The target is a DUF3299 domain-containing protein from Sphingomonadales.

Target sequence: MTLGGTAPRPPGTLDHEDDLRWVFFHDARVTADEAKGEYNAAFSPSLSKMEGQSFSITGYMLPIETSTKSAHFVLTRRSAGCPFCPPNEPTEAIEIFATGPVDYRQTPVTVEGRLHLIARSETGLFYRLDRAKVS

Starting nanobody, numbered sequentially along the chain: QVQLQESGGGLVQAGGSLRLSCAASGSITIIHWVGWYRQAPGKQRELVAHSMLFGEADYADSVKGRFTISRDNAKNTVYLQMNSLKPEDTAVYYCNARAFARGRFYHPYWGQGTQVTVSS

Predicted complex (target, then binder):
């Protein structure tokens, strides 16, 4: 059913309508430190240069609160609600701190904010957009 | 260290009802997506119902109109109400959740399964 399947390529993993900027975030080596209960990321030089810069990307909202309106959520490359899609990897998620509350929607949103890289994370979230605006 | 625990299975006559529960442990904080799967002997596991935290549930054609997913966020528990049960519904039922948990983001969790047997 999922592993080694011959099924057609799932939606949301496609090339030209998928936001290619997610590829930049794959350029990090992730290791687990089980003794400290955290994850560590080593970012490439090119990815490290993006620290603190304005950054815009399109993805799917993943709520981390039970309210349908929130200024704090995660943006993922693929919808969490696709049972036939591969799961998002840790490098395919960005924590979003928006300038004001945003209504949840299932369709993709574009988020622009100030990008920060997090080398030590208890949750495995290594990317954050601060003061983010959603369109 | 069980992260998801199914319950509510058992033996029931055809036409009867059962409610399955999938209770998440305290390390799981928010269930973003849940899927109910079943596996009958000699068959592949199949997805019968699923839903996101916000949004409508989806059902396999074989159970649509008879099965209903619901949630109790206060108890961190997801349910599958199964009505008008048929012998063909006999299977081990598993819940699968995609959730935040301490120490791991976006992890799929599986329960151990609960047996449902529908006698004719």
């Amino acid at each position: 059913m999922t592993l080694g399947g011959t099924a057609p390529r799932p939606p949301g993993t496609l090339d030209h309508e998928d936001d290619l900027r997610w590829v930049f975030f794959h350029d990090a080596r992730v290791t687990a430190d089980e003794a400290k209960g955290e994850y560590n990321a080593a970012f490439s030089p090119s990815l490290s240069k993006m620290e603190g810069q304005s950054f815009s990307i399109t993805g799917y909202m993943l709520p981390i609160e039970t309210s349908t309106k929130s200024a704090h959520f995660v943006l993922t490359r693929r919808s969490a609600g696709c049972p036939f899609c591969p799961p998002n990897e840790p490098t395919e998620a960005i924590e979003i701190f928006a300038t004001g509350p945003v209504d949840y929607r299932q369709t993709p949103v574009t988020v622009e904010g100030r990008l920060h890289l997090i080398a030590r994370s208890e949750t495995g979230l290594f990317y954050r957009l601060d003061r983010a605006k959603v369109s | 260290q069980v992260q998801l625990q199914e319950s509510g299975g058992g033996l029931v006559q055809a036409g009867g009802s059962l409610r399955l529960s999938c209770a998440a442990s305290g390390s799981i904080t928010i269930i973003h997506w849940v899927g109910w799967y079943r596996q009958a002997p000699g068959k592949q596991r199949e997805l019968v119902a699923h839903s996101m935290l916000f949004g409508e549930a989806d059902y396999a054609d074989s159970v649509k109109g008879r099965f209903t997913i619901s949630r109790d966020n206060a108890k961190n528990t997801v349910y599958l109400q199964m009505n008008s049960l048929k012998p063909e519904d006999t299977a081990v039922y598993y819940c699968n959740a995609r959730a935040f948990a301490r120490g791991r983001f976006y992890h799929p969790y599986w329960g151990q399964g609960t047996q449902v047997t529908v006698s004719s």

All structures here are modelled, and every effect on binding is a prediction drawn from them rather than a measurement.

## Design 1: CDR3 histidine

The first replacement, H107G, removes a CDR3 side chain that makes no lasting contact with the target. It is computed to be strongly unfavorable, and the model finds no reliable binding arrangement. Contacts do not explain this, although glycine's flexibility may unsettle the neighboring F105 and Y106, which both touch the target.

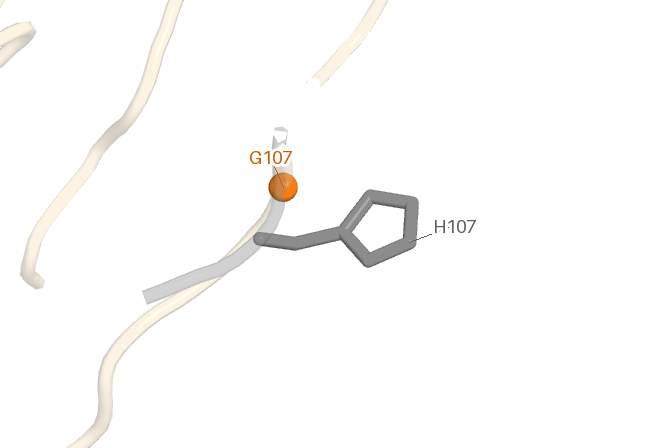
H107G, with no target residue near enough to draw; close-ups show the old side chain in gray, the new in orange and target residues in blue. Each close-up shows one of several predicted models, with close polar atoms joined by dashes; only those that persist from model to model count as bonds in the text.

## Design 2: CDR2 and CDR3

Returning to the starting nanobody, this design combines L53F, G103D, R104I and Y106V. L53 rests on target P63, the G103 backbone hydrogen-bonds to target Y39, R104 grazes the surface, and Y106 lies against target L62, A80 and P87.

The combination is predicted to bind more weakly. F53 meets target T66, D103 bonds to target Y39, and V106 keeps only target L62. I104 forms a backbone hydrogen bond with target T123, while F105 loses its own. Valine's shorter reach may contribute, but no replacement is isolated.

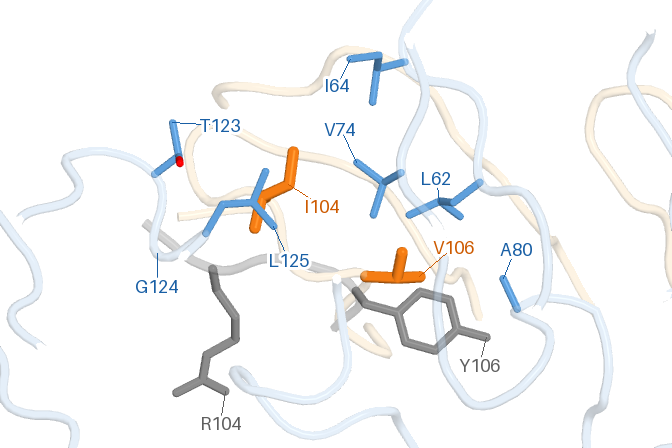
R104I and Y106V near target L62, A80 and T123.

## Design 3: CDR1 tryptophan

W33Y shrinks an aromatic side chain that covers target G81 and P83. It comes out behind the starting nanobody in the prediction. Tyrosine retains the G81 contact but loses P83, suggesting that in this setting the broader tryptophan ring spans the target loop better.

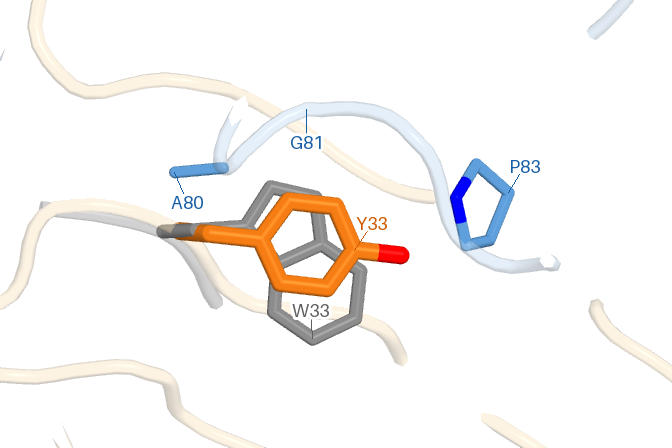
W33Y beside target A80, G81 and P83.

## Design 4: CDR2 and CDR3

F54Y, G55A, F105K and Y106R are made together. F54 sits among target P63, T66, S67, T68 and Y104, and G55 brushes target Q106. F105 contacts target L62, V74, A93 and L125 and bonds to the T123 backbone, while Y106 covers target L62, A80 and P87.

By the model, this design is far less likely to bind than the start, and it has no dependable placement. Putting two positive charges against largely nonpolar surface is a plausible cause, though the CDR2 replacements may also matter.

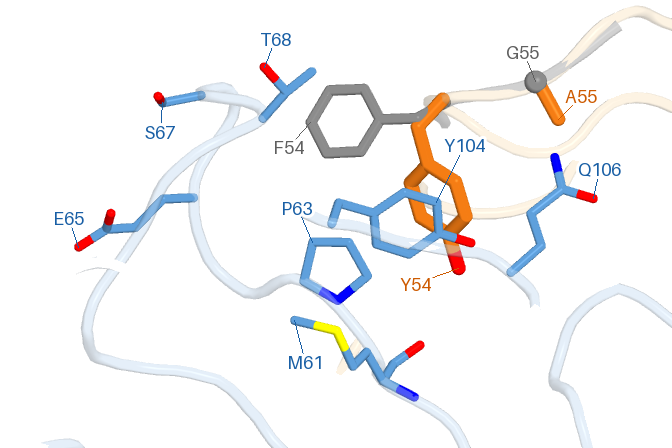
F54Y and G55A near target P63, S67, T68, Y104 and Q106.

## Design 5: CDR3 tyrosine

Y106R is now made alone, replacing the ring that lies on target L62, A80 and P87. Relative to the start, it is computed to be unfavorable. Arginine makes no persistent contact, and the neighboring F105 loses its backbone bond to target T123. The tyrosine probably both covers nonpolar surface and helps position the loop.

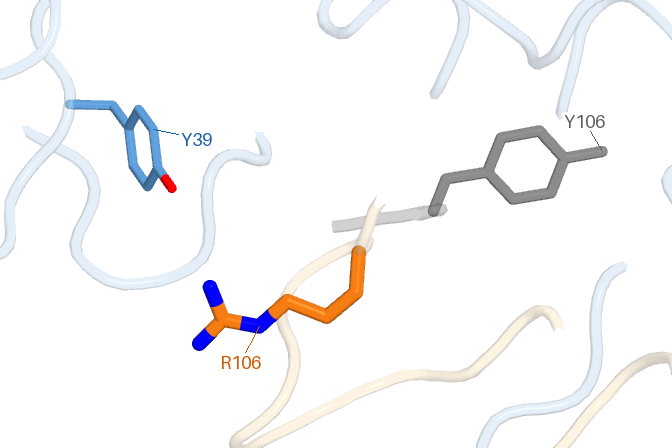
Y106R with target Y39.

## Design 6: CDR3 phenylalanine

F105R exchanges the ring that contacts target L62, V74, A93 and L125 for a charged side chain. The design is predicted to bind much more weakly than the start, and the model cannot place it with confidence. These hydrocarbon side chains offer nothing to compensate for stripping water from arginine, which likely explains the loss.

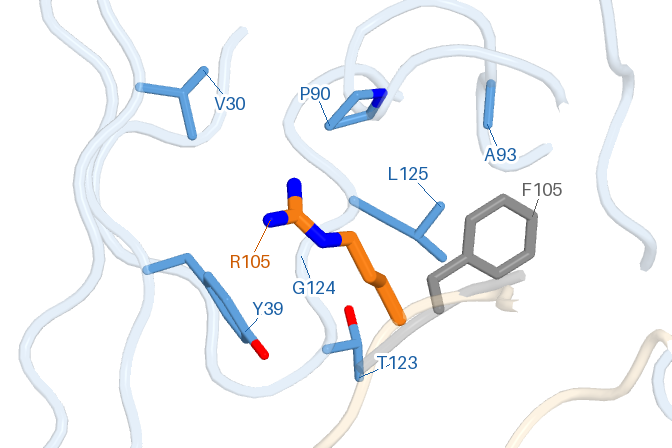
F105R near target A93, T123, G124 and L125.

## Design 7: CDR3 glycine

G103R adds a long side chain where only the backbone engages the target, through a hydrogen bond to Y39. It comes out ahead in the prediction and becomes the best design so far. The backbone bond survives, and arginine also lies against target G37. The gain plausibly comes from this added contact, as no salt bridge appears.

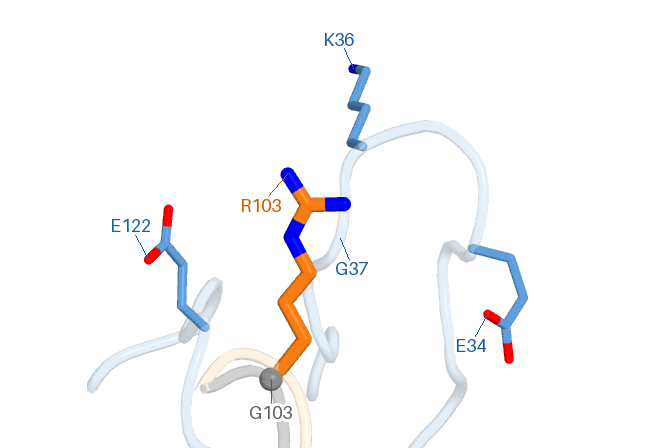
G103R near target E34, K36, G37 and E122.

## Design 8: CDR2 and the CDR3 arginines

With R103 carried forward, this design introduces L53R, R98E, R103Q and R104F. L53 touches target P63, R98 hydrogen-bonds to the backbone of target C82 and P83, R103 engages target G37 and Y39, and R104 makes only glancing contact.

The set is computed to be highly unfavorable, leaving no credible complex. R98E is a reasonable suspect, since glutamate cannot donate hydrogen bonds to backbone carbonyls, but its effect cannot be separated from the others.

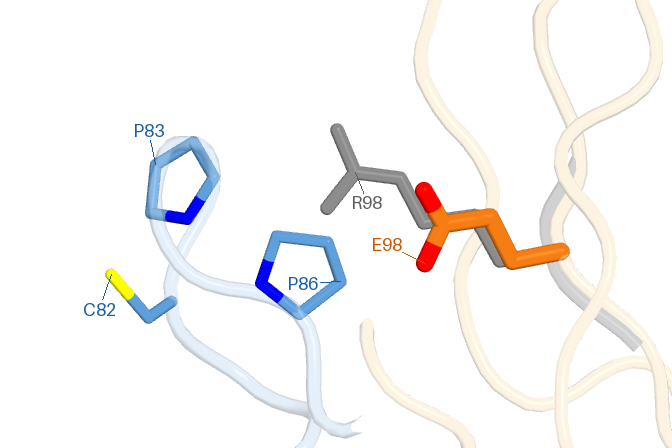
R98E beside target C82, P83 and P86.

## Design 9: all three loops

I30F, M52V, L53T and F105Y alter hydrophobic residues across the site. I30 lies along target I64, E65 and T66, M52 on target A80 and G81, and L53 on target P63. F105 meets target A93 and L125 and bonds to the T123 backbone.

The prediction puts this design far behind the best so far, with its position unresolved. Extra bulk at binder position 30 or a buried hydroxyl at 105 could be responsible.

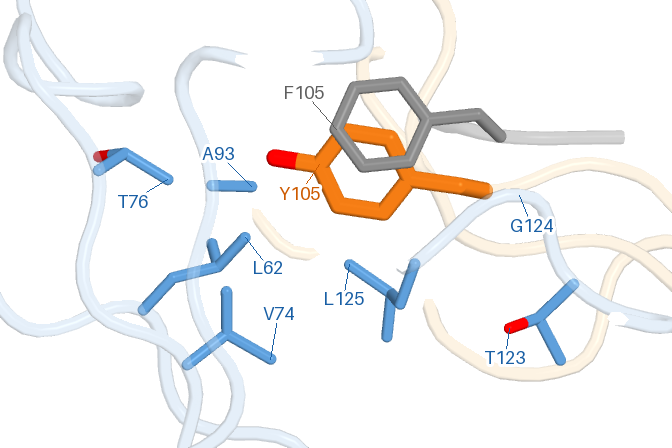
F105Y near target L62, V74, A93 and L125.

## Design 10: all three loops

Next come I30Q, M52E, F100I and R103E. I30 and M52 contact target I64 to T66 and A80 to G81, respectively. F100 sits on target L62, I64 and V74, and R103 on target G37.

This design is much less likely to bind, by the model, which settles on no clear arrangement. It trades nonpolar side chains for polar ones, removes a ring and reverses the charge at binder position 103, any of which might contribute.

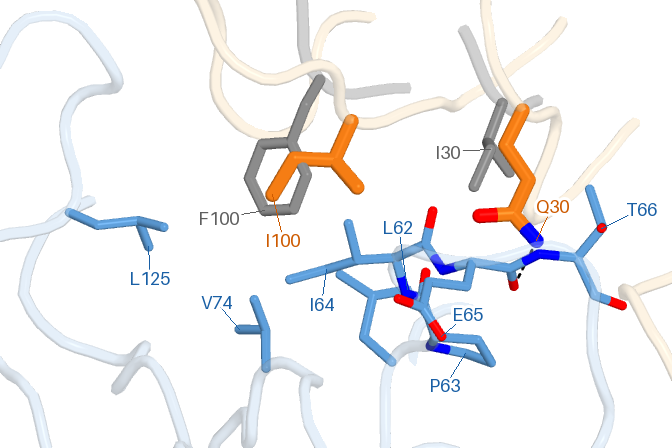
I30Q and F100I near target L62, I64, E65, T66 and V74.

## Design 11: CDR1 and CDR3

The replacements are H32K, F100W, R104K and F105I. H32 touches target L62 and P63 and hydrogen-bonds to the P63 backbone. F100 and F105 cover the nonpolar patch running from target L62 to its neighbors V74 and L125, while R104 skims target Y39 and T123.

Predicted binding is far weaker, and no trustworthy complex emerges. Because both phenylalanines give way to hydrophobic residues, shape may matter here, although losing the histidine could equally be the cause.

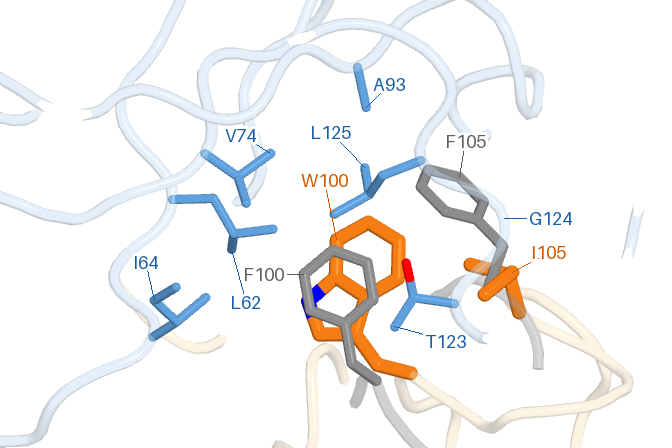
F100W and F105I near target L62, I64, V74 and L125.

## Design 12: CDR2 phenylalanine

F54P replaces the ring lodged among target P63, T66, S67, T68 and Y104. It is computed to be strongly unfavorable. Proline reaches only target Y104, and the adjacent L53 loses target P63. The smaller residue probably leaves the site underfilled, and its constrained backbone may also bend CDR2.

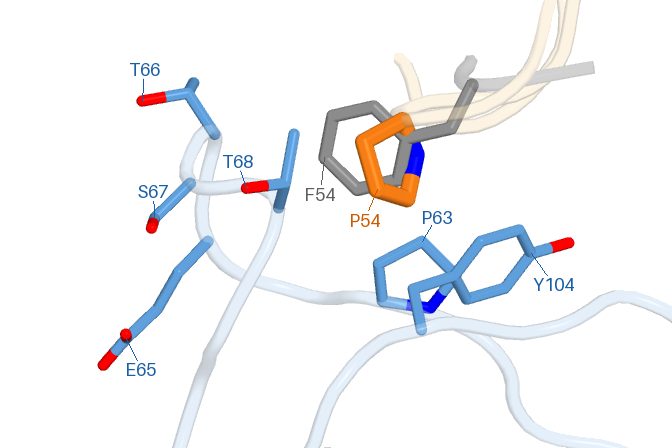
F54P beside target P63, T66, S67, T68 and Y104.

## Design 13: CDR1 threonine

T29R changes a residue with no sustained target contact. The prediction is about level with the best design so far, and the replacement is not kept. Arginine also finds no partner, consistent with a position outside the interface. F100 loses its contact with target L62, at no evident cost.

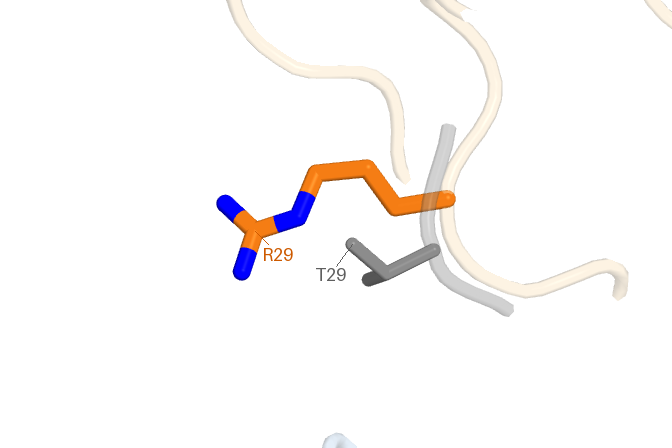
T29R, with no target residue near enough to draw.

## Design 14: all three loops

W33Y, M52V, A101L and P108D are added to the R103 design. W33 covers target G81 and P83, and M52 touches target A80 and G81. Neither A101 nor P108 has a steady contact.

This combination is predicted to bind more tightly, so all four replacements are carried forward. Y33 keeps target G81, V52 barely reaches the surface, L101 stays clear, and D108 grazes target P86 and N88. The binder's framework residue Y37 now hydrogen-bonds to the backbone of target P83 and contacts target F84.

Smaller side chains may let this target loop settle against the framework. However, W33Y alone was unfavorable in the starting nanobody, so the benefit seems to depend on context and belongs to the set.

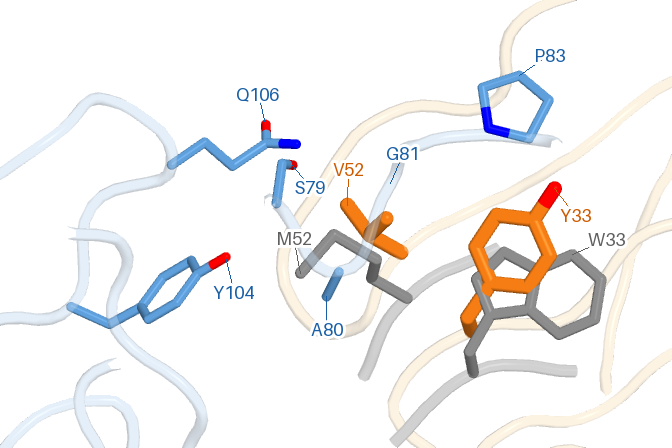
W33Y and M52V near target A80, G81, P83 and Q106.

## Design 15: CDR2 and CDR3

A57L, F100M, Y106W and D108S are applied to design 14. A57 has no regular contact, F100 rests on target L62 and V74, Y106 meets target L62, P87 and N88, and D108 lightly touches target P86 and N88.

The design comes out behind in the prediction. M100 contacts target I64 instead, W106 trades target N88 for A80, and L57 and S108 hold no contact. Despite some gains elsewhere, I30 loses target E65 and T66, and R98 loses target P86. The new side chains may seat the loops less well.

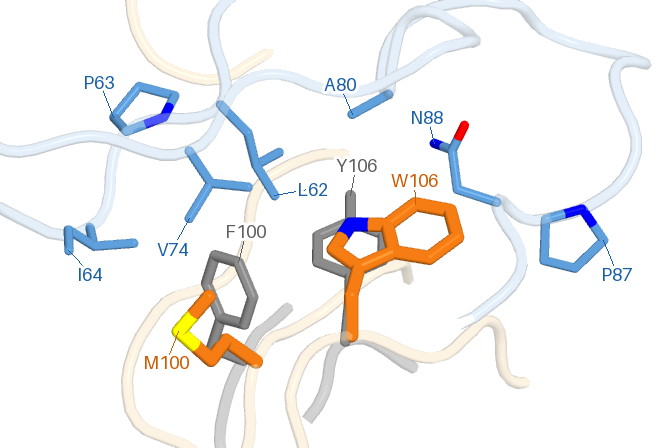
Y106W and F100M near target L62, I64, V74, A80 and P87.

## Design 16: CDR2 and CDR3

This design combines E56D, D58E, R98K and F100T. E56 brushes target Q106, and D58 has no stable partner. R98 hydrogen-bonds to the backbone of target A80, C82 and P83 and touches P86, while F100 covers target L62 and V74.

By the model, it is less likely to bind than design 14. The acidic residues behave as before, but K98 bonds only to target A80 and T100 disengages. The nanobody shifts, and its Y37 loses the bond to target P83. Lysine probably cannot reproduce arginine's broad spread of hydrogen-bond donors, and threonine may be too short.

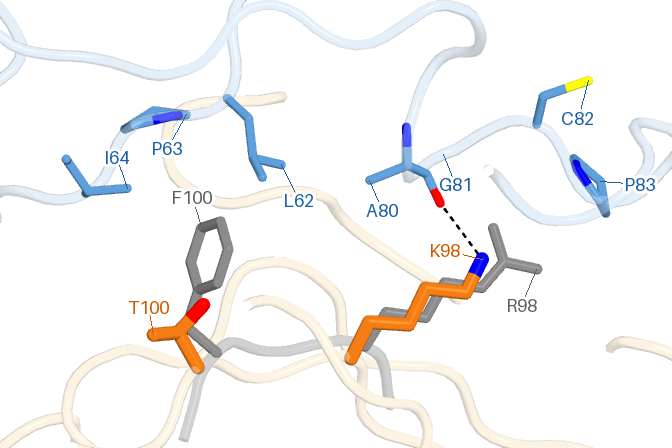
R98K and F100T near target L62, A80, C82 and P83.

## Design 17: CDR3 phenylalanine

F105V shortens a side chain that, in the best design so far, rests on target G124. The replacement is computed to be unfavorable. Valine keeps G124, adds target P90 and forms a backbone bond with target T123, so the contacts do not account for the result. The ring may help to shape CDR3.

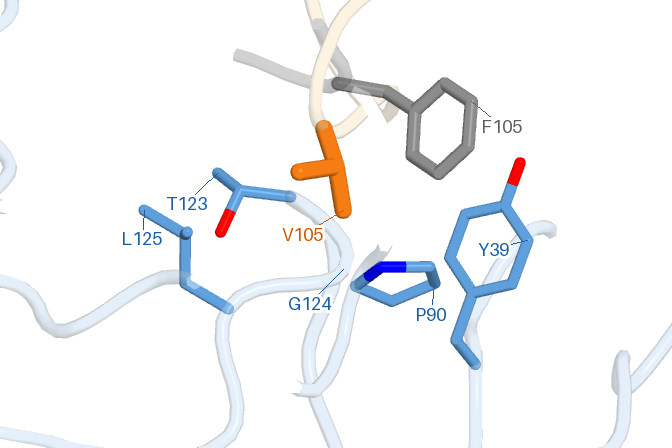
F105V near target P90, T123, G124 and L125.

## Design 18: CDR2 and CDR3

F54L, Y59R, R104T and Y106T are introduced into design 14. F54 occupies its site between target P63 and Y104, and Y59 has no lasting contact. R104 forms a salt bridge with target E95 and touches target T123, while Y106 contacts target L62, P87 and N88.

The design is predicted to bind much more weakly. L54 loses target S67, R59 finds no partner, T104 turns to target Y39, and T106 only grazes target L62. Giving up the salt bridge and both interface rings together probably outweighs the contacts gained.

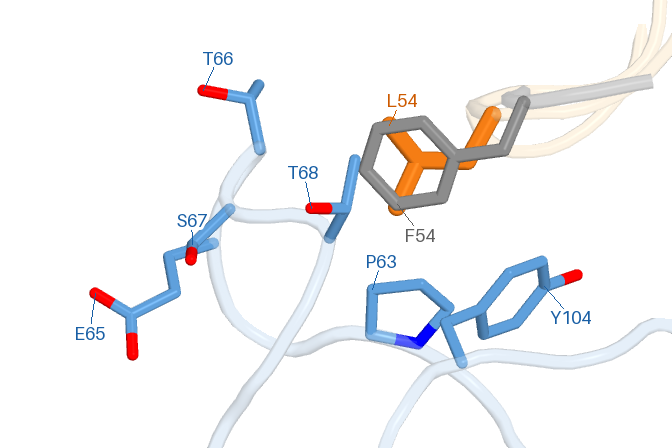
F54L beside target P63, T66, S67, T68 and Y104.

## What the predictions favor

Design 14 is the best overall, carrying W33Y, M52V, A101L, G103R and P108D. It comes out far ahead of the start in the prediction, with moderate confidence in its modelled interface.

Final sequence: QVQLQESGGGLVQAGGSLRLSCAASGSITIIHYVGWYRQAPGKQRELVAHSVLFGEADYADSVKGRFTISRDNAKNTVYLQMNSLKPEDTAVYYCNARAFLRRRFYHDYWGQGTQVTVSS

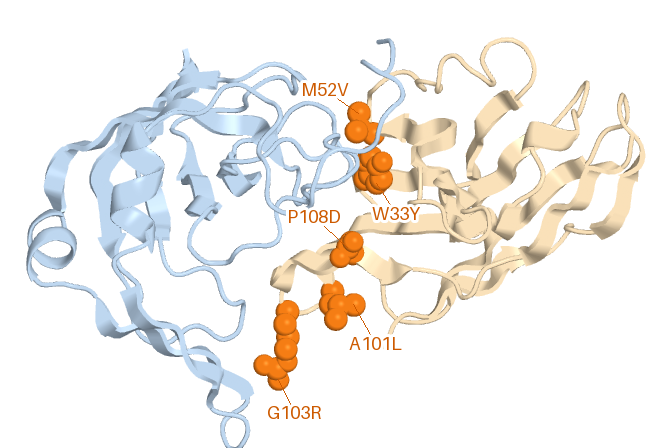
The final complex, with the target in pale blue, the binder in pale orange and side chains that differ from the start as orange spheres.

The predictions favor aromatic side chains on the target's largely nonpolar surfaces: binder F54 between target P63 and Y104, F100 on L62 and V74, F105 by G124, and Y106 on L62 and P87. Single replacements support this at binder positions 54, 105 and 106, while the evidence for 100 comes only from combinations. Binder I30, H32 and L53 add contacts along target L62 to T66.

The target loop from A80 to P86 appears to suit hydrogen-bond donors aimed at its backbone, supplied by binder R98 and Y37, with Y33, L47 and H50 resting against it. Arginine is also favored at binder position 103, beside target G37, and binder R104 pairs with target E95.

The model argues against arginine at binder positions 105 and 106, proline at 54, valine at 105, and glycine at 107, even though that last position has no steady contact with the target.